# Reading an antibody interface on a heavy metal transport protein

The target is a heavy metal transport/detoxification protein from Actinomycetes, and the binder is an antibody Fv.

Target sequence: MTQPSDVSRNLPMASNDTGPAESPADPGAPVTGTYAVDGMTCGHCAHAVTQELSAVAGVRDVQVDLVAGGTSTVTVVSDAPLDEAAVTAALEEAGDYTLV

Starting design: VH: QVQLVQSGAEVKKPGASVKVSCKASGYSHENNGISWVRQAPGQGIEWMGWIGLFSGETNYAQKVQGRVTMTTDRSTSTAYMDLRSLRSDDTAVYYCARAHLDYEDDDVPRVALSVWGQGTTVTVSS VL: DVVMTQSPLSLPVTLGQPASISCRSSQSLLDSDGHNFLNWFQQRPGQSPRRLIYKASNRRSGVPDRFSGSGSGTDFTLKISRVEAEDVGFYYCMQNIQLPLTFGGGTKVEIK

Co-folded model of the target and the binder:
Amino acid sequence: MTQPSDVSRNLPMASNDTGPAESPADPGAPVTGTYAVDGMTCGHCAHAVTQELSAVAGVRDVQVDLVAGGTSTVTVVSDAPLDEAAVTAALEEAGDYTLV
Amino acid sequence: QVQLVQSGAEVKKPGASVKVSCKASGYSHENNGISWVRQAPGQGIEWMGWIGLFSGETNYAQKVQGRVTMTTDRSTSTAYMDLRSLRSDDTAVYYCARAHLDYEDDDVPRVALSVWGQGTTVTVSS
Amino acid sequence: DVVMTQSPLSLPVTLGQPASISCRSSQSLLDSDGHNFLNWFQQRPGQSPRRLIYKASNRRSGVPDRFSGSGSGTDFTLKISRVEAEDVGFYYCMQNIQLPLTFGGGTKVEIK
């Protein structure tokens, strides 16, 4: 089986316990981070953010849900959880955008 | 991460031209550009213009309009600034800086200067 | 053009003491989204400028936390909470609300 060994990630019936046990993480399974970002104004911003974040080591995919003049949502799929400092630096290089 | 490397110092006579290069290392995207600024000895910093690295679109400061031409070579990631009809008051250190171009409702981009080159000294003397 | 005025022009400071630099613009740098388009740059002796602060108060990654920016509209301040020897040099404000980009005249920080 090529999929992660997470046989029962959400064990079904929590009864008197503290919740289901998690299966061991699959080494190499991607992780998803979601970031609230301030300062993005237009579609050019989404492309710039995508390019800068894609250059961060281990990033596989970037999606931007743009809210011009408000808080946008940036979703990053990566090999491992990203260092927030690396995300911050990438957003600064894209156009002086900031994490909220 | 991004570095800008400029061409070497130049000594010129009044009336000549100078062409300064600025090679960017690293990746770029459509919102990247190069701004040029200069700093005369003992004086402040003066913006000269910018050029879009991908688009070739330019905007020149009025004080140098007609004497400056900015170009790019995208295949080498190099920007150029050509200043003509040099005068002694053009003596300065010329910097390139990576510009983030953020377009607003009026189609005039806002320009941020994130990373600077090492500078190129241009001396104009008789 | 937006005129940027810095004060003081020269700022001798004692190591470990705070320093404060003022920048005023001839028109508001505040946009409709509530951001102030004001930047601070440091130029150490013999070096290129480097950006310390963007949008008036955001410290660029890698800049020590003793640097802080504040202000809004037309009045802005750069503060160094505890001056270190490496902080010697010139400091410039710059507006990027509109073209042409314009800089303040600079403030020389030196150890007395």
């Amino acid at each position: 089986m090529t999929q992660p060994s997470d046989v029962s990630r959400n064990l079904p019936m929590a009864s008197n316990d503290t919740g289901p046990a998690e299966s061991p993480a699959d080494p190499g399974a991607p992780v998803t981070g979601t970031y609230a970002v301030d300062g993005m104004t237009c579609g050019h911003c989404a492309h710039a953010v995508t390019q800068e974040l894609s250059a961060v080591a281990g990033v596989r995919d970037v999606q931007v849900d743009l809210v011009a003049g408000g808080t946008s949502t940036v979703t990053v799929v990566s090999d491992a959880p990203l260092d927030e400092a690396a995300v911050t630096a990438a957003l600064e290089e894209a156009g002086d955008y900031t994490l909220v | 991460q991004v570095q800008l490397v400029q061409s070497g110092a130049e000594v010129k006579k009044p009336g000549a031209s100078v062409k300064v290069s600025c090679k960017a290392s690293g990746y770029s995207h459509e919102n990247n550009g190069i701004s040029w600024v200069r700093q005369a000895p003992g004086q402040g910093i003066e913006w000269m213009g910018w050029i879009g690295l991908f688009s070739g679109e330019t905007n020149y400061a009025q004080k140098v309009q007609g004497r400056v031409t900015m170009t790019t070579d995208r295949s080498t990631s190099t920007a150029y600034m050509d200043l003509r009809s040099l005068r002694s008051d053009d003596t300065a250190v010329y910097y390139c800086a990576r510009a983030h171009l953020d377009y607003e409702d009026d189609d005039v981009p806002r320009v941020a200067l994130s990373v600077w080159g090492q500078g190129t000294t241009v001396t104009v003397s008789s | 053009d937006v005129v940027m005025t810095q004060s003081p022009l020269s700022l001798p400071v004692t190591l470990g003491q705070p320093a404060s630099i003022s920048c005023r613009s001839s028109q508001s740098l505040l946009d409709s989204d509530g951001h102030n388009f004001l930047n601070w740059f440091q130029q150490r002796p013999g070096q290129s400028p480097r950006r310390l602060i963007y949008k008036a108060s955001n410290r660029r990654s890698g800049v020590p936390d003793r640097f802080s920016g504040s202000g809004s509209g037309t009045d802005f301040t750069l503060k160094i909470s505890r001056v270190e020897a490496e902080d010697v040099g010139f400091y410039y404000c710059m507006q990027n609300i509109q073209l042409p980009l314009t800089f303040g005249g600079g403030t020389k920080v030196e150890i007395k």

Numbering is sequential along each chain. Binder residues carry VH or VL, and the others belong to the target. All structures and outcomes here are model predictions, not experimental results.

In the starting design, CDR-H1 lies along the target from H44 to A55. From CDR-H3, VH R98 forms a salt bridge with E52, while VH H100 rests against E93 and A94. CDR-L2 and its neighboring framework meet an acidic patch made of helical E92 and E93 and the loop residue D96. From CDR-L1, VL H35 hydrogen-bonds to D38 on a strand.

Each variant is compared with the parent sequence, the best design up to that point.

## 1. VH R98K/Y103R/S114D

In CDR-H3, VH R98 pairs with E52, VH Y103 leans on H44, and VH S114 grazes E93. This variant is a drop, predicted to bind far worse.

It has no reliable placement on the target. A shorter cation may miss E52, and aspartate may repel E93, but the effects cannot be separated.

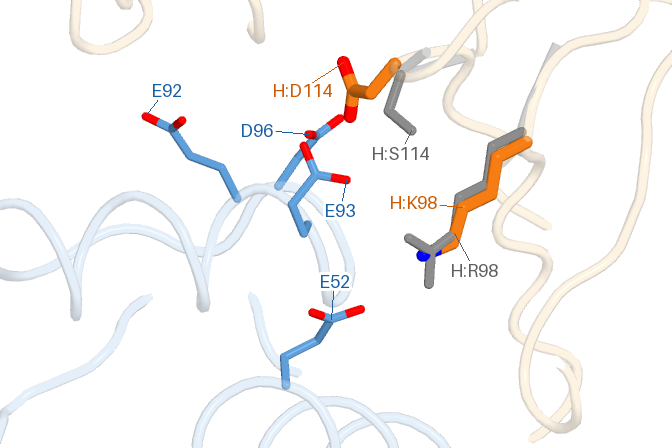
VH R98K/S114D overlaid on the parent's pose near E52, E92, E93 and D96, with old side chains gray, new ones orange and target residues blue. Only one of the repeated predictions is pictured each time, with dashes for its possible hydrogen bonds; the discussion ignores those that don't recur across predictions.

## 2. VH Y27M/N31S/V115E

In CDR-H1, VH Y27 touches A55 and VH N31 hydrogen-bonds to H44, while VH V115 in CDR-H3 brushes E93. The replacements may render the binder much less potent than the parent sequence, according to the prediction.

The binding geometry becomes uncertain. Serine may be too short for H44, and glutamate brings another acid toward E93.

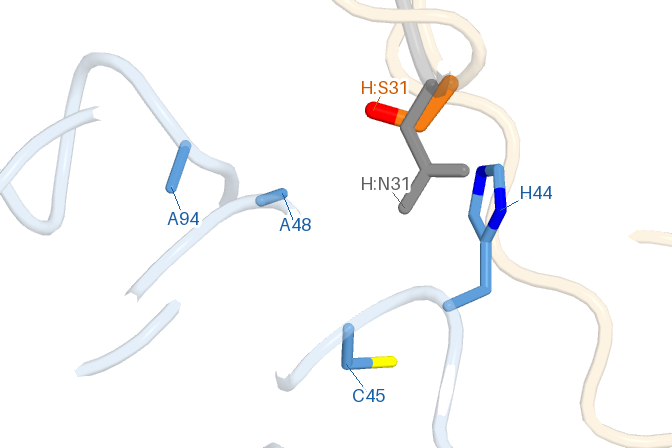
VH N31S with H44, C45, A48 and A94.

## 3. VH Y27H and VL Y54K

VH Y27 touches A55. The framework residue VL Y54 hydrogen-bonds to E92 and also covers D96 and T98. Once both replacements are in the sequence, predicted affinity is lower.

VH H27 bonds to E52, and VL K54 to D96 and the Y97 backbone. However, the pose shifts, and the VH R98 salt bridge and VH H100 hydrogen bond disappear. The new bonds apparently do not cover those losses.

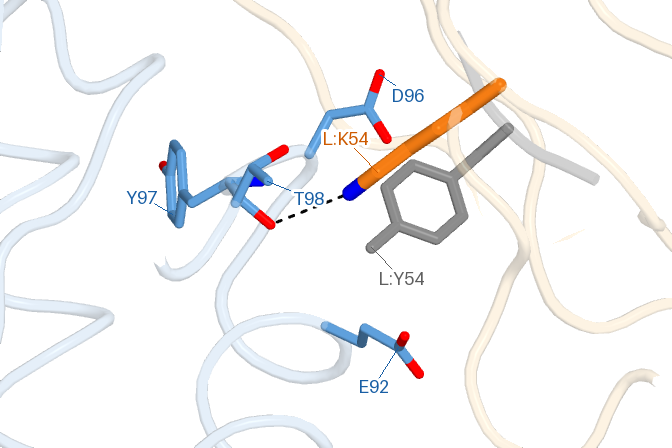
VL Y54K with E92, D96, Y97 and T98.

## 4. VL Y54R/R59K

VL Y54 spans E92, D96 and T98, and VL R59 in CDR-L2 skims E92. The variant is a drop, with much weaker predicted binding.

No dependable pose emerges, so contacts cannot explain the result. Adding positive charge opposite an acidic patch is evidently no guarantee of improvement.

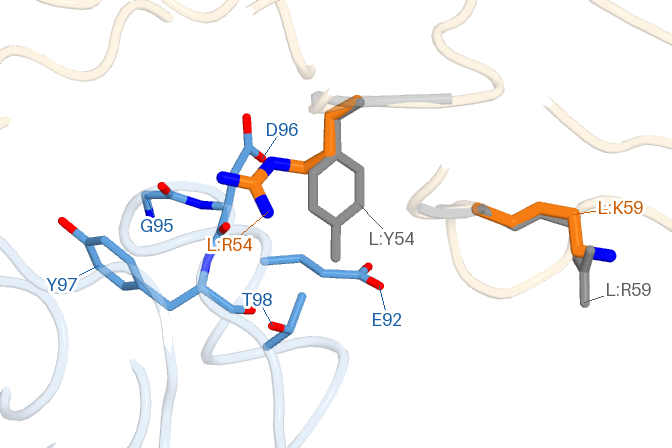
VL Y54R/R59K overlaid on the parent's pose beside E92 and G95 through T98.

## 5. VH N31F and VL R60Y

VH N31 hydrogen-bonds to H44, and VL R60 in CDR-L2 forms a salt bridge with E93. The pair is expected to make the binder far less potent.

The model cannot place it with confidence. Phenylalanine cannot reproduce the asparagine's hydrogen bonds, and tyrosine lacks the arginine's charge. Either could be responsible.

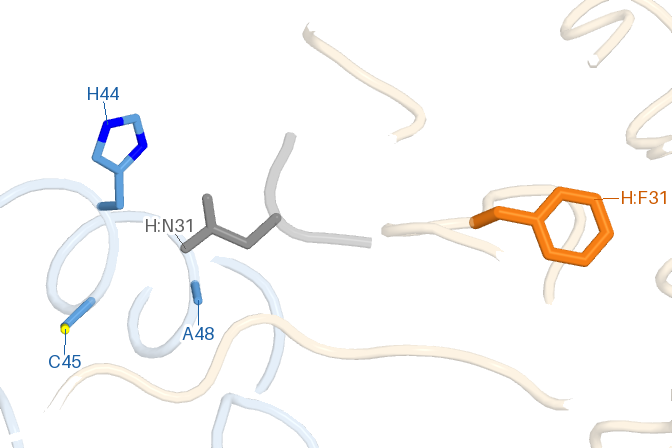
VH N31F overlaid on the parent's pose near H44, C45 and A48.

## 6. VH D102M and VL Y54D

VH D102 in CDR-H3 lightly contacts T41, C42, C45 and Y97, while VL Y54 bonds to E92. With both replaced, predicted affinity is about unchanged.

The methionine only brushes D96 and Y97, and VL D54 sits against the like-charged D96. VL H35 loses D38 and VL R60 loses E93, but VH H100 gains a bond to the A94 backbone and VL D33 reaches G69. Gains and losses seem to cancel.

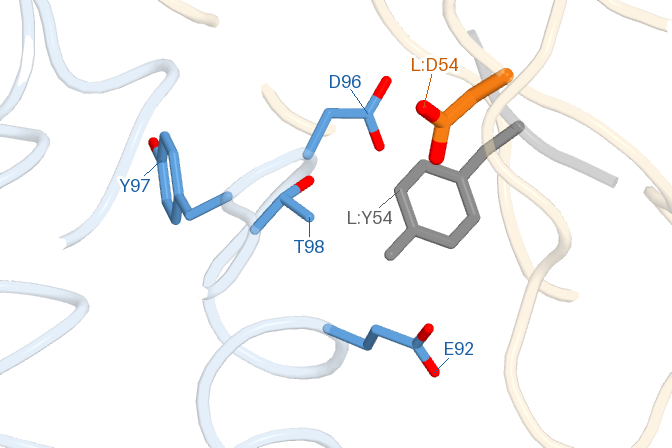
VL Y54D with E92, D96, Y97 and T98.

## 7. VL R60Y

Here only VL R60, the partner of E93, is replaced. The variant is a drop, predicted to bind far worse.

Again there is no trustworthy pose. This replacement is damaging by itself, which suggests that the starting design relies on the salt bridge.

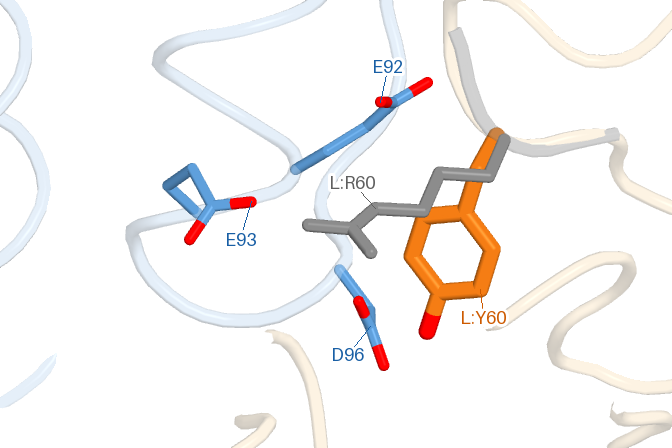
VL R60Y overlaid on the parent's pose near E92, E93 and D96.

## 8. VH E30D

VH E30 in CDR-H1 rests against H47. Shortening it to aspartate may leave the binder about as potent as the parent, by the model's estimate.

VH D30 only grazes H47 and Q51. VH R98 gains a bond to the E93 backbone, while VH H100 slips off A94. Close contact with H47 appears dispensable.

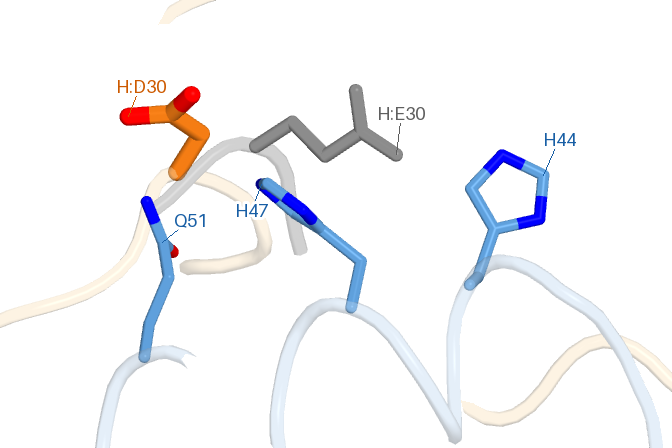
VH E30D with H44, H47 and Q51.

## 9. VH E30K

The same glutamate against H47 now has its charge reversed. Once VH E30K is in the sequence, affinity is predicted to be lower.

Lysine makes the same glancing contacts as aspartate, and VH H100 trades its hold on E93 for the A94 backbone. Charge may matter more than length here, perhaps because an acid better suits the nearby target histidines.

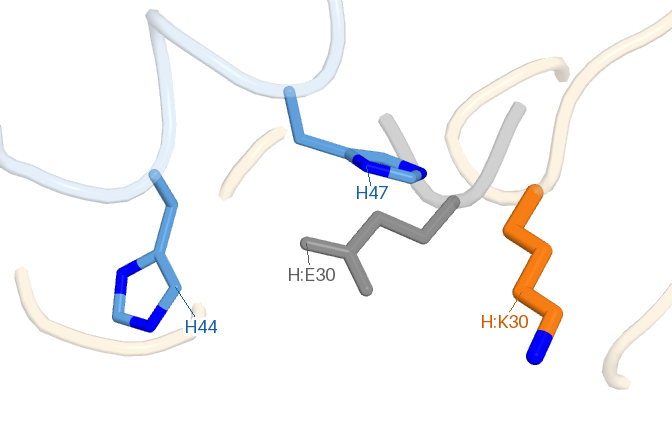
VH E30K with H44 and H47.

## 10. VH R110N/S114T and VL F37L

VH R110 in CDR-H3 and VL F37 in CDR-L1 make no lasting target contact, and VH S114 just reaches E93. This variant is a drop, with far poorer computed binding.

Its pose is unresolved, and the parent's contacts offer no explanation. These residues may help shape the binding loops.

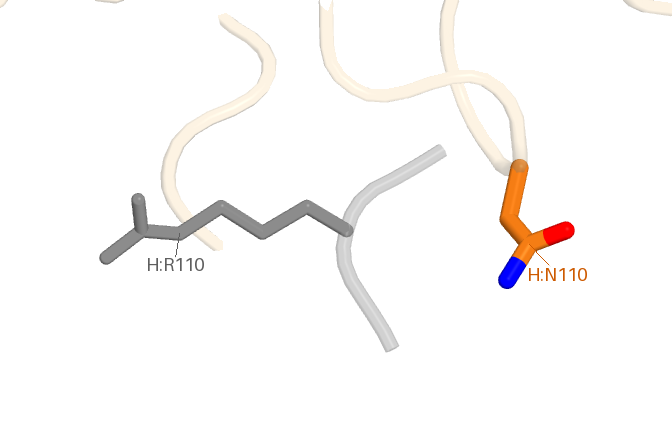
VH R110N overlaid on the parent's pose, with no target residue near enough to draw.

## 11. VH S28T/D102N/A112S

VH S28 in CDR-H1 has no stable target contact. In CDR-H3, VH D102 lies loosely near T41, C42, C45 and Y97, and VH A112 skims D96. The replacements are predicted to make the binder more potent, and the variant becomes the parent sequence.

VH N102 hydrogen-bonds to Y97 and VH S112 to D96, while VH T28 stays out of contact. Turning loose contacts into hydrogen bonds plausibly helps, though no single replacement can take the credit.

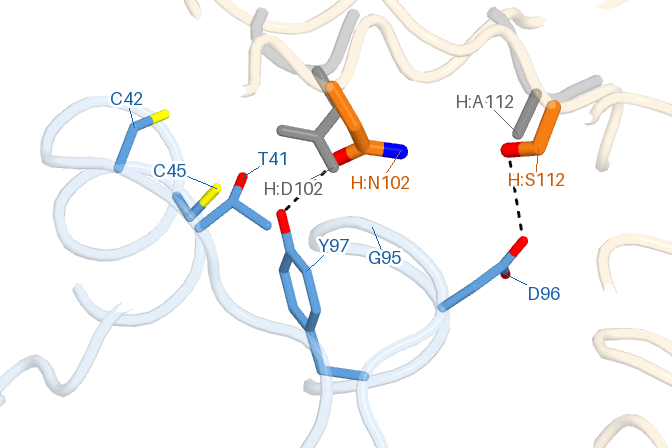
VH D102N/A112S with T41, C42, C45, G95, D96 and Y97.

## 12. VL R60Y

In the new parent, VL R60 still pairs with E93. With tyrosine there, predicted affinity is lower.

VL Y60 lies against E92 and D96 and hydrogen-bonds to D96. VL R51 switches its salt bridge from D96 to E93, and VL Y54 loses its packing against E92. The ring finds a seat, but seemingly at its neighbors' expense.

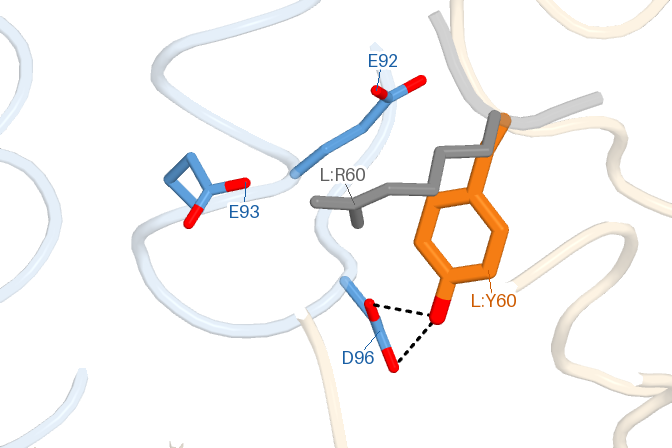
VL R60Y with E92, E93 and D96.

## 13. VH Y27F and VL N58Y/R60D

VH Y27 now hydrogen-bonds to Q51. In CDR-L2, VL N58 brushes T98 and VL R60 pairs with E93. The variant is a drop, expected to bind much worse.

No convincing complex forms in the model. Aspartate facing the acidic patch is a likely liability, although the lost tyrosine hydroxyl or the added bulk at VL 58 could contribute.

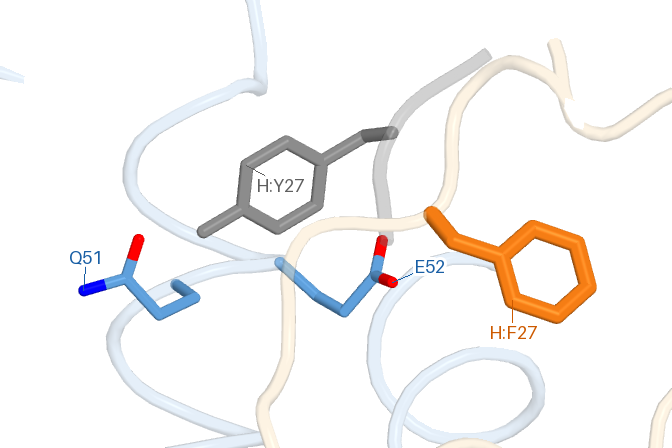
VH Y27F overlaid on the parent's pose near Q51 and E52.

## 14. VH Y103R and VL Y54H

VH Y103 bonds to T41 through its backbone, and VL Y54 contacts E92, D96 and T98. The prediction is that this pair leaves the binder less potent.

VH R103 keeps the backbone bond, but VL H54 touches only D96. New bonds from VH N31 to A94 and Y97 apparently fail to compensate. Either replacement could carry the cost.

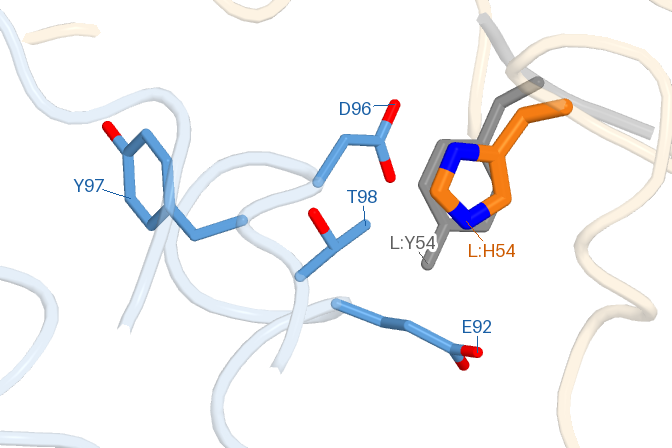
VL Y54H with E92, D96, Y97 and T98.

## 15. VL S61K

VL S61 in CDR-L2 hydrogen-bonds to E92 through both backbone and side chain. Once lysine is in its place, computed affinity is lower.

The backbone bond survives, but the lysine lies against A89 instead of pairing with E92. A short, well-placed hydroxyl seems more useful here than a long cation.

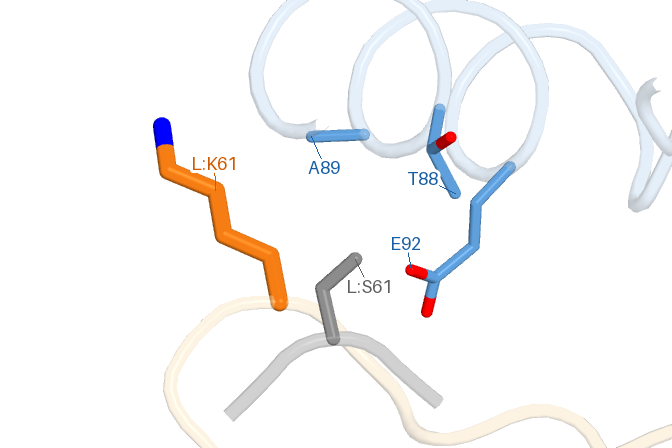
VL S61K with T88, A89 and E92.

## 16. VH R98H/N102R

VH R98 now bridges to both E52 and E93, and VH N102 bonds to Y97. This variant is a drop, predicted to bind worse.

VH H98 has no consistent target contact, and VH R102 bonds to the G39 backbone instead of Y97. The lost salt bridges are a probable cause, since histidine is shorter and mostly neutral.

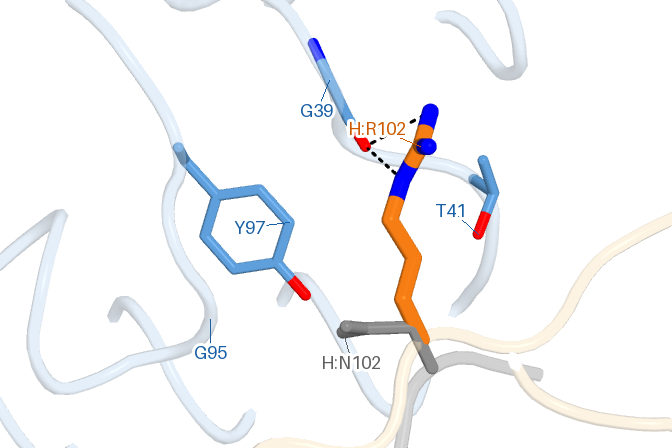
VH N102R with G39, T41, G95 and Y97.

## 17. VH N102D and VL Y54N

VH N102, bonded to Y97, returns to aspartate, while VL Y54 across E92, D96 and T98 becomes asparagine. Together they are predicted to make the binder more potent, and both enter the parent sequence.

VH D102 keeps only light contacts, but VL N54 hydrogen-bonds to D96. VH R98 and VH H100 gain bonds to the backbones of E93 and A94, and VL R60 settles against E92. A small neutral amide may let the partners sit closer, though its effect is not isolated.

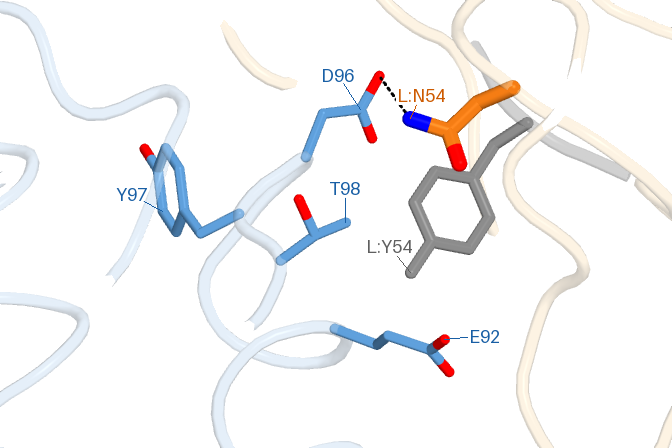
VL Y54N with E92, D96, Y97 and T98.

## 18. VL R60Y

In this parent, VL R60 lies against E92, bonds to its backbone and forms a salt bridge with D96 rather than E93. With tyrosine in the sequence, predicted affinity is higher, and the replacement is kept.

VL Y60 contacts E92 and D96 and hydrogen-bonds to D96, as in variant 12. VH D102 moves against C45, while VL R51 loses its bridge to D96. The reversal probably comes from context: the arginine had already left E93, and the smaller VL N54 may leave room for a ring.

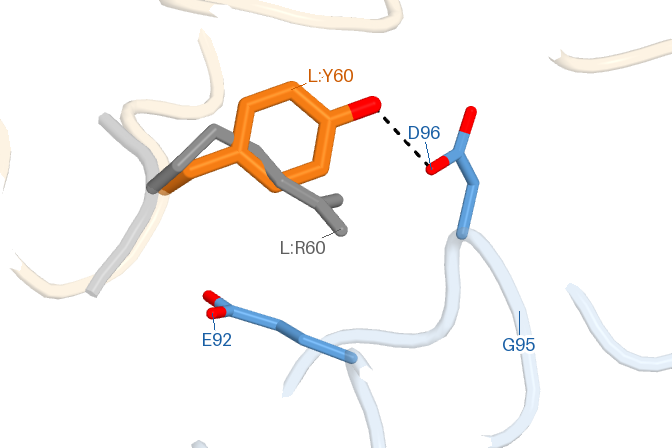
VL R60Y with E92, G95 and D96.

## The resulting design

Variant 18 is the best overall, with a confidently modelled interface and far better predicted binding than the start. It carries VH S28T/A112S and VL Y54N/R60Y.

Final sequence: VH: QVQLVQSGAEVKKPGASVKVSCKASGYTHENNGISWVRQAPGQGIEWMGWIGLFSGETNYAQKVQGRVTMTTDRSTSTAYMDLRSLRSDDTAVYYCARAHLDYEDDDVPRVSLSVWGQGTTVTVSS VL: DVVMTQSPLSLPVTLGQPASISCRSSQSLLDSDGHNFLNWFQQRPGQSPRRLINKASNRYSGVPDRFSGSGSGTDFTLKISRVEAEDVGFYYCMQNIQLPLTFGGGTKVEIK

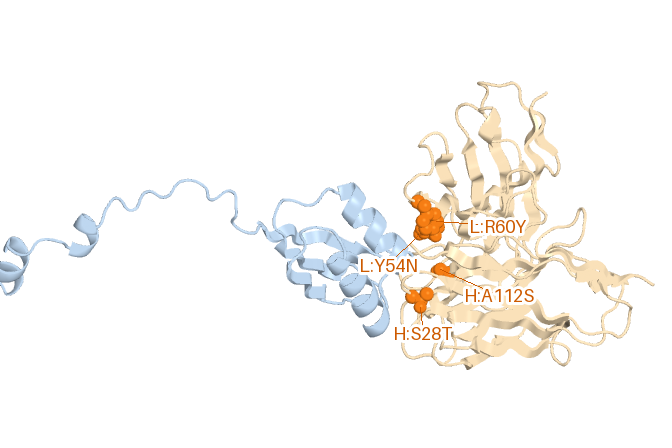
The whole final complex, with the target pale blue, the binder pale orange and side chains that differ from the start as orange spheres.

## What this target wants

The predictions favor a binder centered on the target's E92 to T98 stretch. Arginine at VH 98 holds E93, and histidine at VH 100 meets A94 and G95. Serine at VL 61 bonds to E92. D96 is served by neutral polar side chains, namely VH S112, VL N54 and VL Y60, while VL K55 bonds to its backbone.

Around this core, the favored design keeps VH Y27 and VH H29 against Q51 and E52, VH N31 against H44, VH D102 between C45 and Y97, and VL H35 on D38. Either acid serves at VH 30.

The predictions argue against lysine at VH 30 or VL 61. More tentatively, since these changes came in combinations, they disfavor replacing VH R98, putting a cation at VL 54 or placing an acid near E93. Tyrosine at VL 60 is favored only in the background with VL N54 and VH D102; where the arginine still pairs with E93, the predictions favor keeping it.